An exposed phenylalanine near the end of the target's chain marks this site, on a SAUR family protein from flowering plants (Mesangiospermae). The binder is an antibody Fv. Every structure and binding effect here is computed, not measured.

Target sequence: MAKKVKAEERRRRAPKGHFVVYVGNEMKRFVIPTYFLKIPIFQQLLDEAAEEYGYNYQLGILLPCNESSFINLIAFLKKHY

Starting design: VH: QVQLQESGPGLVKPSETLSLTCTVSGFSDVVNSWHWVRQAPGKGLEWLGVINFIGKTNYNTPFTSRLTISVDTSKNQFSLKLSSVTAADTAVYYCARDDLFPIVHWGQGTLVTVSS VL: EIVLTQSPDFQSVTPKEKVTITCRASQSVGRNLHWYQQKPDQSPKLLIKHARRLLSGIPSRFSGSGSGTDFTLTINSLEAEDAATYYCQQNSNDLWTFGQGTKLEIK

Co-folded model of the target and the binder:
Amino acid sequence: MAKKVKAEERRRRAPKGHFVVYVGNEMKRFVIPTYFLKIPIFQQLLDEAAEEYGYNYQLGILLPCNESSFINLIAFLKKHY
Amino acid sequence: QVQLQESGPGLVKPSETLSLTCTVSGFSDVVNSWHWVRQAPGKGLEWLGVINFIGKTNYNTPFTSRLTISVDTSKNQFSLKLSSVTAADTAVYYCARDDLFPIVHWGQGTLVTVSS
Amino acid sequence: EIVLTQSPDFQSVTPKEKVTITCRASQSVGRNLHWYQQKPDQSPKLLIKHARRLLSGIPSRFSGSGSGTDFTLTINSLEAEDAATYYCQQNSNDLWTFGQGTKLEIK
């Protein structure tokens, strides 16, 4: 049940100009502006994710950082970009 | 690469304030967290607290009334103040920097002795 | 608060033997569990991050496994230089927690 629900959530479309990532041991879903893909620190996070989980985007983009750190990162990036 | 160096007095009298500075040198990203960890002689590692890249602090519960962690971004320094010290606060104090991913860089540690 | 409990507290081991150290978390930390090595009078050194990922420069005889609450550090063929204290550490929240440590000595 929980695995099927998370897989379905991963496949749901984000609003235009956004994409979906999953963070933390609870696999919390975040909707992220696509301009983040141009930000170097976010690119480093994606590189770490690829090293950790591989490049299988059909399962969604999983990030290795904890939820709290990610929330702080998003707030910081939105403020400075 | 990133290097951390603790500095401060090695001897502090009981009831006074223990004050340490950690200086960060080398390549430095702005997205990181700065931790203080201590180790009493013959004991394990004890996390004291953190200040992150947005200035938010979190302190280990036993230390919330005595501990202040702060950062001076213009000097690439962060500091520890621990008030009302006793002999139980005698330890090696480490600063550590966490880059979110995590990659953790540790200082070499500095022994602080609390004694009359 | 998340508590990490290591086992054993101490182990005396013959070179070339396999060593297993366990770490149990009081609640799930996912894969946010890391292993450190500390030699006397030295700073802790990160060996393995995210339960299983070996850091660059760490010998391949070290490996990690687990997720959630139960984790294992393995040294497949112990060398004399591996005599040290080993700590697990979690960062699944903004608070760090260390296990109490496991001291390894060489016989």
């Amino acid at each position: 049940m929980a695995k099927k629900v998370k897989a379905e959530e991963r496949r749901r479309r984000a609003p235009k100009g956004h994409f979906v990532v999953y963070v933390g041991n609870e696999m919390k879903r975040f909707v992220i502006p696509t301009y983040f893909l141009k930000i170097p620190i976010f690119q480093q996070l994606l590189d770490e994710a690829a090293e950790e989980y591989g490049y299988n985007y059909q399962l969604g983009i999983l990030l290795p950082c904890n939820e709290s750190s990610f929330i702080n990162l998003i707030a910081f990036l939105k403020k400075h970009y | 690469q990133v290097q951390l160096q603790e500095s401060g007095p090695g001897l502090v009298k009981p009831s006074e304030t223990l004050s340490l500075t950690c200086t960060v040198s080398g390549f430095s990203d702005v997205v990181n967290s700065w931790h203080w960890v201590r180790q009493a002689p013959g004991k394990g590692l004890e996390w004291l607290g953190v200040i992150n890249f947005i200035g938010k602090t979190n302190y280990n519960t036993p230390f919330t009334s005595r501990l202040t962690i702060s950062v001076d971004t213009s000097k690439n320094q962060f500091s520890l103040k621990l008030s009302s010290v006793t002999a139980a606060d005698t330890a090696v104090y480490y600063c550590a920097r966490d880059d979110l991913f995590p990659i953790v860089h540790w200082g070499q540690g500095t022994l602080v002795t609390v004694s009359s | 608060e998340i508590v990490l409990t290591q086992s054993p507290d101490f182990q005396s081991v013959t070179p070339k033997e396999k060593v297993t150290i366990t770490c149990r978390a009081s609640q799930s930390v996912g894969r946010n569990l890391h292993w450190y090595q500390q030699k006397p009078d030295q700073s802790p050194k990160l060996l393995i991050k995210h339960a299983r990922r070996l850091l660059s420069g760490i010998p391949s005889r070290f490996s990690g496994s687990g997720s959630g609450t139960d984790f294992t550090l393995t040294i497949n063929s112990l060398e004399a230089e591996d005599a040290a204290t080993y700590y697990c550490q979690q960062n699944s929240n903004d608070l760090w927690t260390f296990g109490q440590g496991t001291k390894l000595e060489i016989k």

Numbering is sequential along each chain and follows no antibody scheme; residues without a chain label are the target's. That phenylalanine, F76, forms a hydrophobic surface with I41, L45 and L73, which the heavy chain covers. The light chain meets an acidic helix carrying E48, E51 and E52, and the loops around N25 and P64 to N66. Each design is compared with its parent, the best so far, and substitutions carry forward only where stated.

The first design is heavy-chain D29→E + light-chain R31→F + light-chain R53→S. The aspartate has no stable contact, while both arginines pair with E52 and the second also with E48. When it comes to these substitutions, predicted binding gets worse. The phenylalanine only grazes N25, and the serine hydrogen-bonds to E52. Removing positive charge opposite the acidic helix is the likely cost.

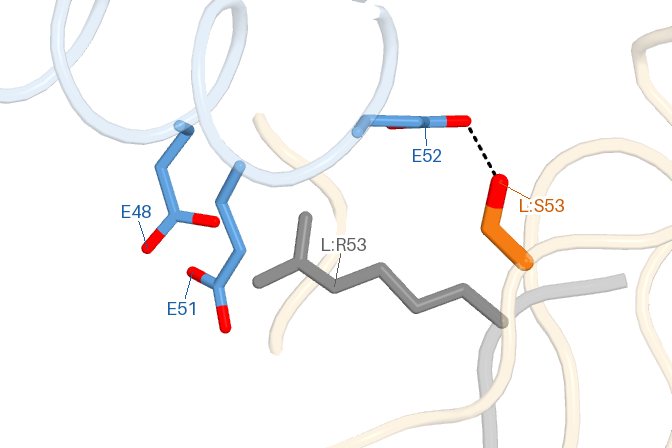
Light-chain R53→S beside E48, E51 and E52, with the old side chain gray, the new one orange and target residues blue. These views use one predicted model apiece and draw its polar contacts as dashes; the description keeps to bonds found in a majority of the models.

In heavy-chain V30→M + heavy-chain V31→Y + light-chain S92→Q, both valines start against F76, the second also against I41, and the serine brushes N66. On the matter of modelled binding, little changes. Both larger heavy-chain residues keep those contacts and the tyrosine adds L73, while light-chain S28 loses its bond to N25. The hydrophobic surface seems to tolerate extra bulk.

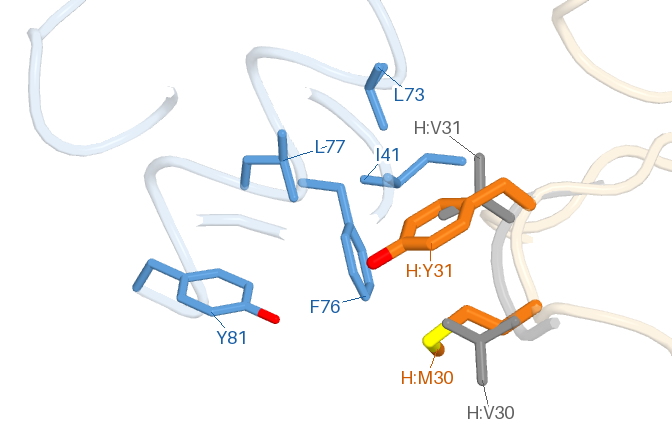
Heavy-chain V31→Y + heavy-chain V30→M near I41, L73 and F76.

Heavy-chain V30→M + heavy-chain F101→Q + light-chain N91→Y replaces the valine on F76, a ring lying across I41, Q44, L45 and E48, and an asparagine whose backbone bonds to N66. The prediction classes this mutant as strongly affinity-reducing. No reliable binding arrangement emerges. Since the methionine is tolerated in the previous design, suspicion falls on losing the hydrophobic ring or on tyrosine crowding the N66 loop.

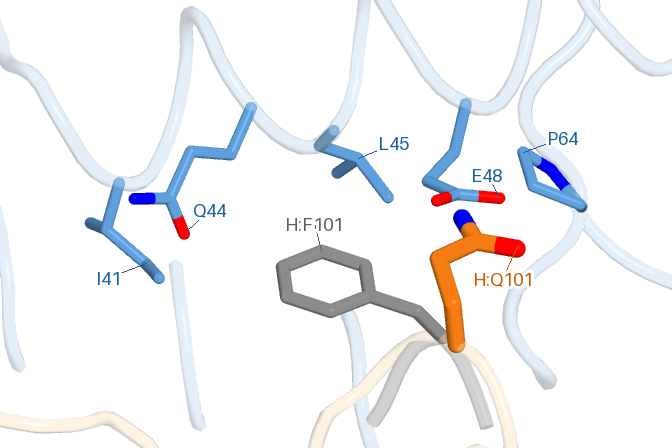
Heavy-chain F101→Q, laid onto the parent's pose, with I41, Q44, L45 and E48.

Next is heavy-chain D29→L + light-chain S92→Y + light-chain D94→N. The first position has no lasting contact, the serine skims N66, and the light-chain aspartate hydrogen-bonds to S68. Incorporating these is expected to reduce affinity sharply. The Fv cannot be placed with confidence, so contacts offer no explanation.

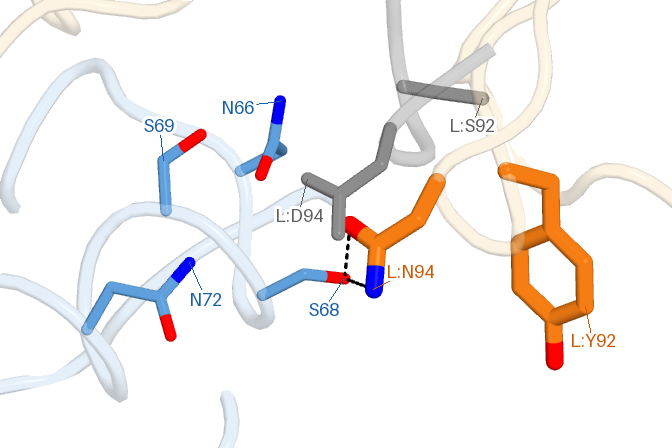
Light-chain D94→N + light-chain S92→Y near N66, S68, S69 and N72.

Heavy-chain V30→G + heavy-chain I54→L + light-chain N32→F alters the valine on F76, an isoleucine on N72 and F76, and an asparagine that hardly reaches P64. Here predicted binding gets better, and this design becomes the parent. The phenylalanine spreads across G24, N25, P64, C65 and N66, while leucine keeps the isoleucine's contacts and glycine largely releases F76. A flat ring filling space against the target's loops probably drives the gain, though it is not tested alone.

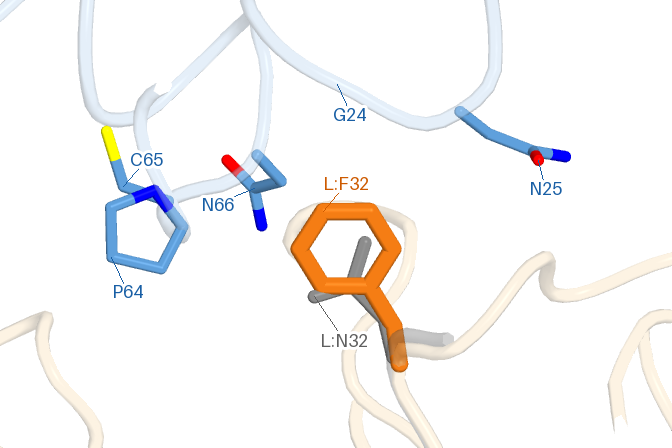
Light-chain N32→F with G24, N25, P64, C65 and N66.

With heavy-chain G30→L + heavy-chain N52→Q + light-chain N93→S, the outgoing residues respectively graze F76, graze N72 and bond to N66 through the backbone. As for computed binding, it is essentially unaffected. The longer glutamine hydrogen-bonds to S68 and N72, serine preserves the backbone bond, and leucine finds no partner. Heavy-chain F101 slips off I41, perhaps offsetting the new bonds.

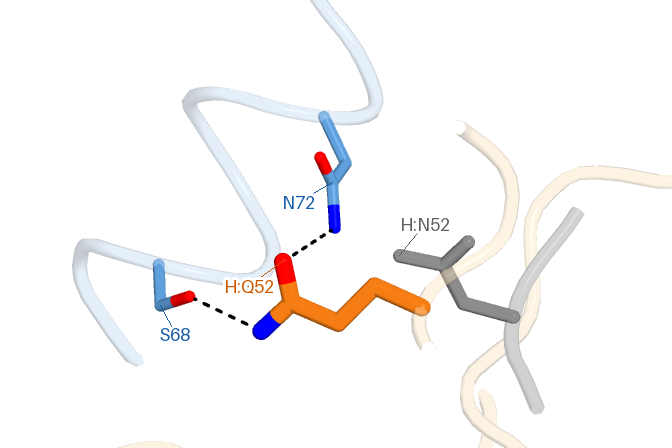
Heavy-chain N52→Q beside S68 and N72.

Heavy-chain I103→R + light-chain H50→M + light-chain R53→H exchanges a noncontacting isoleucine, a histidine on E52 and P64, and an arginine paired in this parent with E48 and E51. This mutant is modelled as roughly affinity-neutral. Methionine retains the packing, the new histidine hydrogen-bonds to E52, and heavy-chain R103 takes up a salt bridge with E48. Charge supplied by the heavy chain may compensate for charge removed from the light chain.

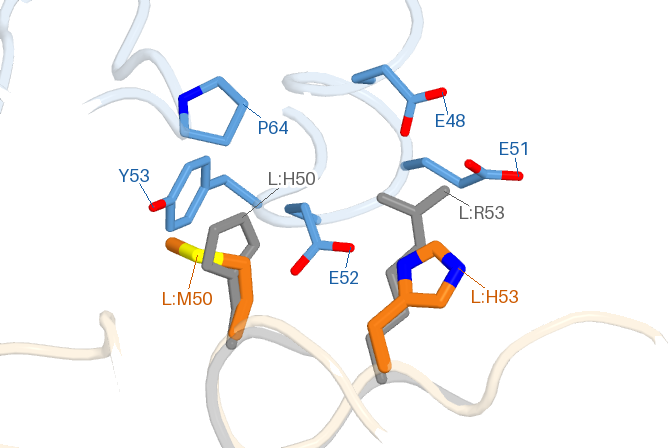
Light-chain R53→H + light-chain H50→M with E48, E51, E52 and P64.

Heavy-chain G55→R + heavy-chain D99→N + light-chain S92→N involves peripheral positions, of which only the serine touches the target, faintly, at N66. Incorporating them is predicted to boost affinity, and all three carry forward. Light-chain N92 merely brushes N25 and N66, and the other two still make no steady contact. The contacts do not explain the gain; a more positive overall charge near the acidic helix is one possibility.

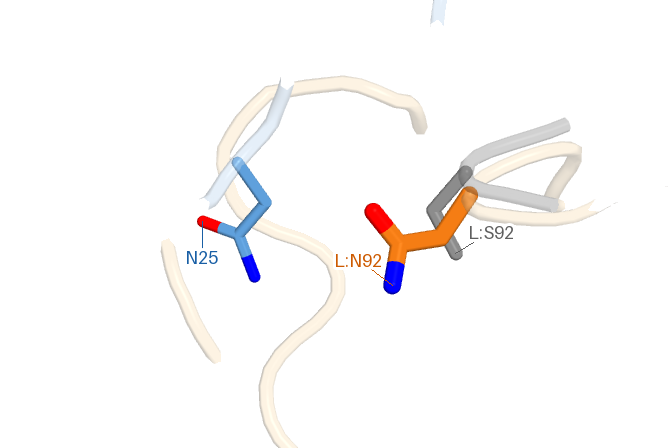
Light-chain S92→N near N25.

Heavy-chain L54→G + light-chain G30→S + light-chain F32→I replaces the leucine on N72 and F76, a glycine whose backbone bonds to N25, and the ring spanning the target's loops. When it comes to this combination, modelled binding gets much worse. The new glycine makes no stable contact, serine rests on N25 without the bond, and isoleucine holds only N66. A branched side chain probably cannot cover the loops as a ring does, although all three losses may contribute.

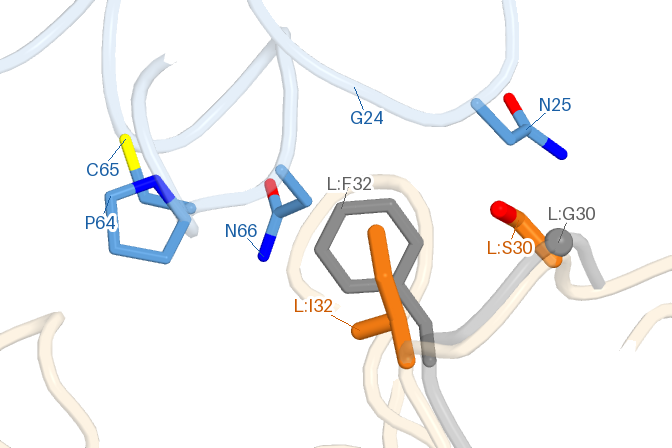
Light-chain F32→I + light-chain G30→S with N25, P64, C65 and N66.

Light-chain G30→I + light-chain F32→Y + light-chain N93→T revisits that glycine and ring, along with an asparagine bonded through its backbone to N66. On the matter of predicted binding, it suffers badly. Tyrosine hydrogen-bonds to the C65 backbone but leaves G24, N25 and P64, and the other two positions lose their backbone bonds. The added hydroxyl, or bulk in place of glycine, may shift a close-fitting CDR-L1.

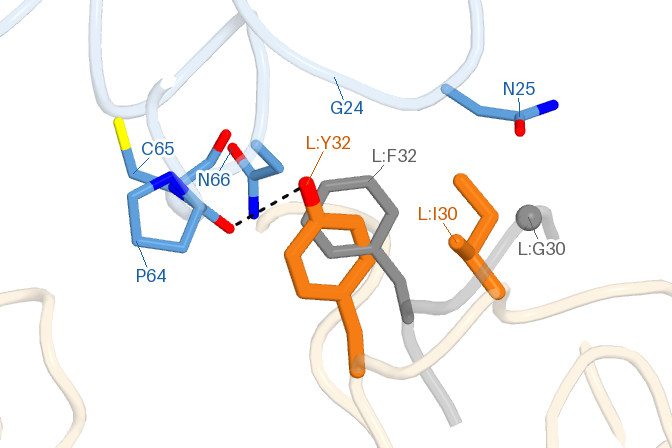
Light-chain F32→Y + light-chain G30→I with G24, N25, P64, C65 and N66.

In heavy-chain L54→V + heavy-chain L100→N + light-chain R53→K, the first leucine lies on N72 and F76, the second on S69 and L73, and the arginine pairs with E48 and E52. The computed classification is strongly affinity-reducing. Valine keeps its neighbours, but asparagine only skims C65 and S69, and lysine scarcely reaches E51. Lost hydrophobic packing and lost salt bridges are both plausible causes; lysine's charge alone does not reproduce arginine's contacts here.

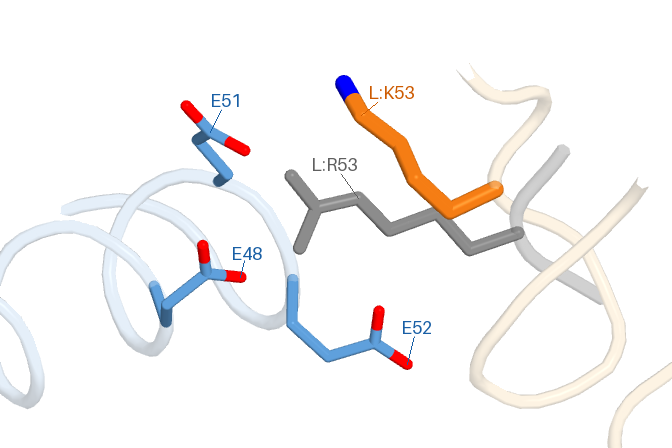
Light-chain R53→K beside E48, E51 and E52.

Heavy-chain N52→D + light-chain G30→S + light-chain R53→Y changes the asparagine grazing N72, the glycine bonded to N25 and the same arginine. Incorporating this set is expected to reduce affinity greatly. Tyrosine lies against E51 and E52 and bonds to the latter's backbone, but cannot form salt bridges. Serine again lacks the N25 bond, and light-chain F32 also leaves N25. With aspartate still just grazing N72, the light-chain substitutions look more responsible.

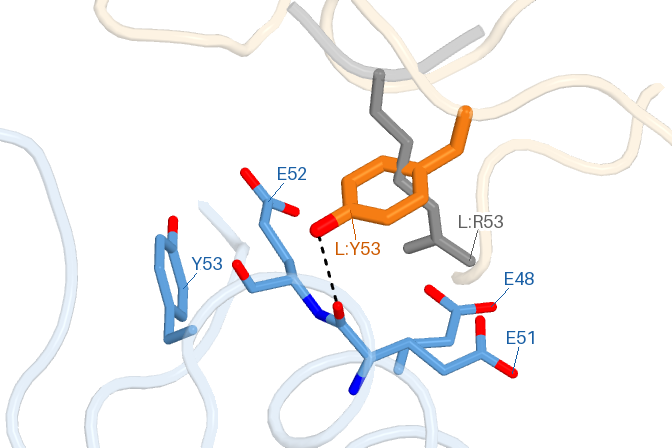
Light-chain R53→Y beside the target's E48, E51, E52 and Y53.

Heavy-chain P102→I + light-chain V29→I + light-chain L95→I concerns residues with no steady contact, apart from the valine's slight touch on N25. With these, predicted binding gets better, giving a new parent. The isoleucines add no contacts themselves, but CDR-H3 rearranges: heavy-chain N99 hydrogen-bonds to Q44, heavy-chain L100 moves from L73 to I41 and Q44, and heavy-chain F101 leaves L45 and E48. Removing proline's backbone constraint may let the loop settle better, though that substitution is not isolated.

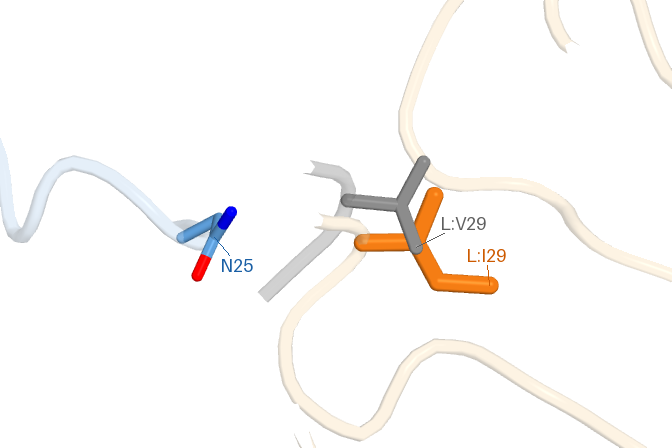
Light-chain V29→I near N25.

Light-chain S28→Y + light-chain H50→Y + light-chain D94→Y replaces residues that hydrogen-bond to N25, E52 and S68, respectively. As for modelled binding, it suffers. The first tyrosine simply rests on N25, the second keeps its packing but bonds to the P64 backbone instead, and the third has no lasting contact. Large rings seem a poor exchange for these compact polar groups, at least together.

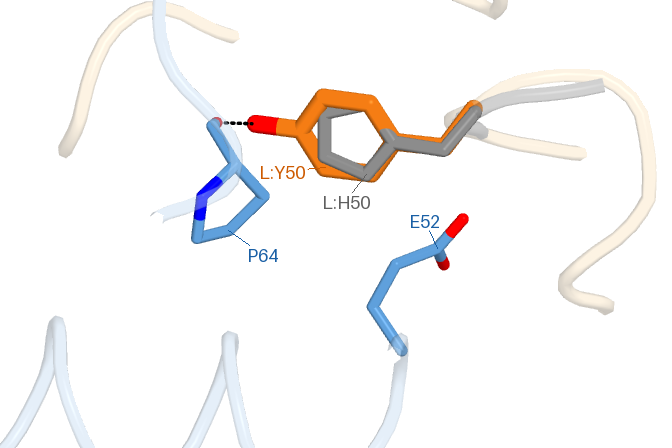
Light-chain H50→Y with E52 and P64.

Heavy-chain N99→H + light-chain N93→K + light-chain I95→P alters the asparagines bonded to Q44 and N66, plus a noncontacting isoleucine. The prediction classes this mutant as about affinity-neutral. Histidine maintains the Q44 bond, lysine and proline make no stable contact, and light-chain D94 releases S68. These particular CDR-L3 bonds therefore appear dispensable.

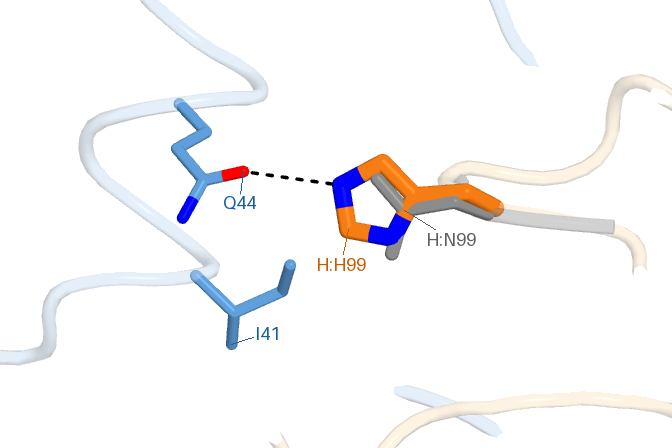
Heavy-chain N99→H near I41 and Q44.

Heavy-chain F53→Y + light-chain R53→N + light-chain N92→V changes a ring on N72, L73 and F76, the arginine paired with E48 and E52, and an asparagine brushing N25 and N66. Incorporating them is predicted to reduce affinity. Tyrosine bonds to the backbones of N72 and L73, valine remains marginal, and the new asparagine hardly reaches E52. CDR-H3 also returns toward its earlier contacts. That shift and the missing salt bridges probably outweigh the added bonds.

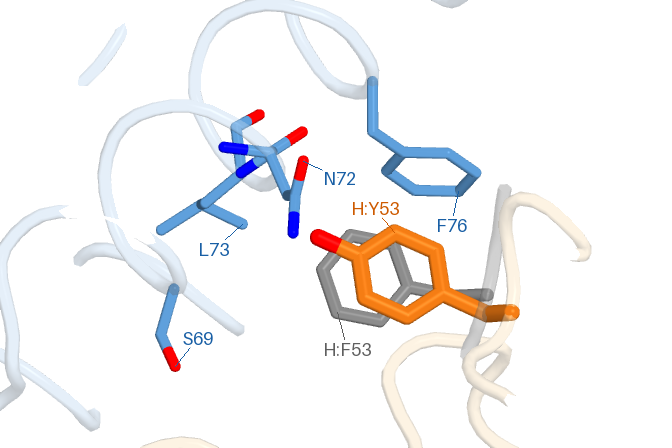
Heavy-chain F53→Y with S69, N72, L73 and F76.

In heavy-chain L54→E + heavy-chain L100→Y + light-chain S28→D, one leucine covers N72 and F76, the other covers I41, Q44 and L45, and the serine bonds to N25. When it comes to these, computed binding stays about where it was. Glutamate keeps F76 and pairs with K79, tyrosine retains the packing and bonds to the I41 backbone, and aspartate still holds N25. Losses elsewhere, including heavy-chain V31 on F76 and the light-chain G30 bond to N25, may cancel the gains.

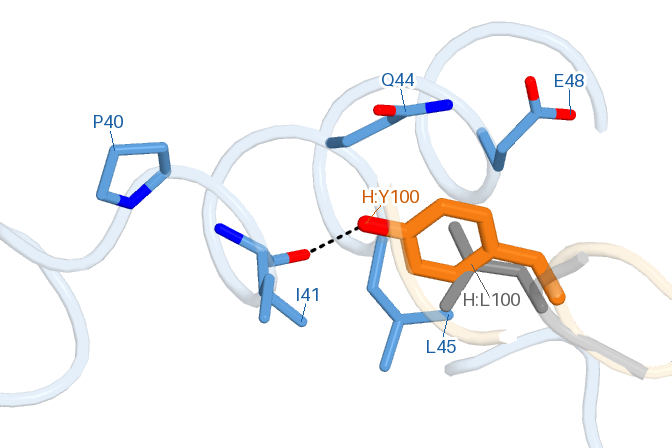
Heavy-chain L100→Y with I41, Q44, L45 and E48.

Heavy-chain N52→D + heavy-chain L54→I + heavy-chain N99→D replaces the asparagine grazing N72, the leucine on N72 and F76, and the asparagine bonded to Q44. On the matter of predicted binding, it is largely unaffected. The first aspartate bonds to N72, isoleucine packs as leucine does, and the second aspartate loses Q44. Two substitutions restore starting residues, suggesting that neither position is decisive in the earlier gains.

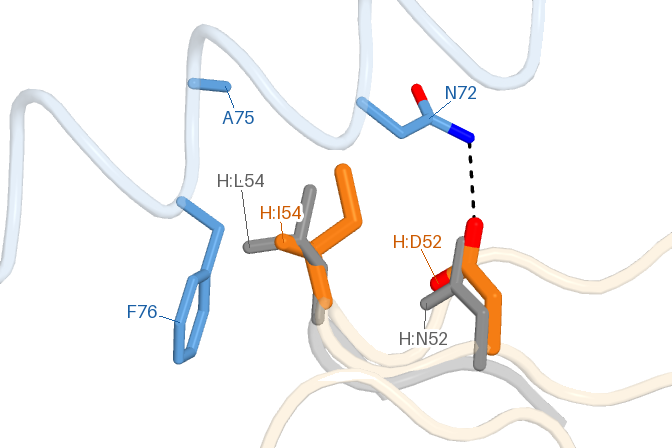
Heavy-chain L54→I + heavy-chain N52→D near N72, A75 and F76.

The best design overall is the parent established by the three isoleucine substitutions. It carries V30→G + I54→L + G55→R + D99→N + P102→I in the heavy chain and V29→I + N32→F + S92→N + L95→I in the light chain. Its predicted binding is far better than the starting design's, and its interface is modelled with confidence.

Final design: VH: QVQLQESGPGLVKPSETLSLTCTVSGFSDGVNSWHWVRQAPGKGLEWLGVINFLRKTNYNTPFTSRLTISVDTSKNQFSLKLSSVTAADTAVYYCARDNLFIIVHWGQGTLVTVSS VL: EIVLTQSPDFQSVTPKEKVTITCRASQSIGRFLHWYQQKPDQSPKLLIKHARRLLSGIPSRFSGSGSGTDFTLTINSLEAEDAATYYCQQNNNDIWTFGQGTKLEIK

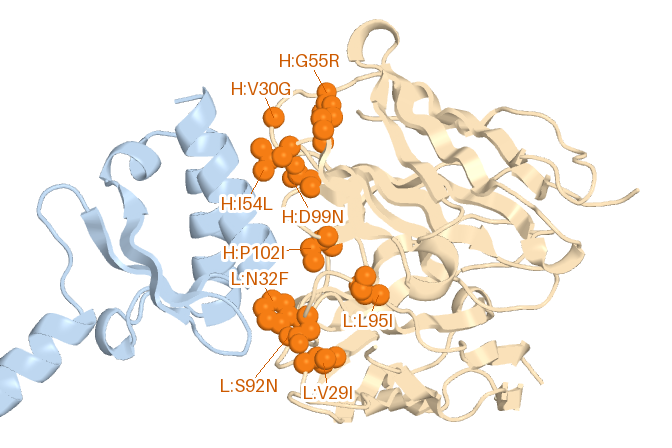
The final complex, with the target pale blue, the binder pale orange and side chains that differ from the start as orange spheres.

Against the target's loops, the predictions favor phenylalanine at light-chain 32 and glycine at light-chain 30; every design that gives up either fares much worse, though always alongside other substitutions. Against the acidic helix, they favor arginine at light-chain 53, accompanied by light-chain K49 and light-chain H50. Its replacement is tolerated only in the design where another arginine reaches E48.

On the hydrophobic surface, they favor nonpolar or aromatic side chains: heavy-chain V31 and heavy-chain F53 around L73 and F76, heavy-chain L100 on I41 and L45, and heavy-chain F101, which ends up on C65, S69 and L73. Heavy-chain 54 accepts several side chains that reach F76, and heavy-chain 102 may be better without proline.

The predictions argue against polar amides at heavy-chain 100 and 101, and for caution in replacing light-chain D94 or adding several tyrosines to the light chain's polar rim. Extra hydrogen bonds at the edge of the site bring little predicted benefit.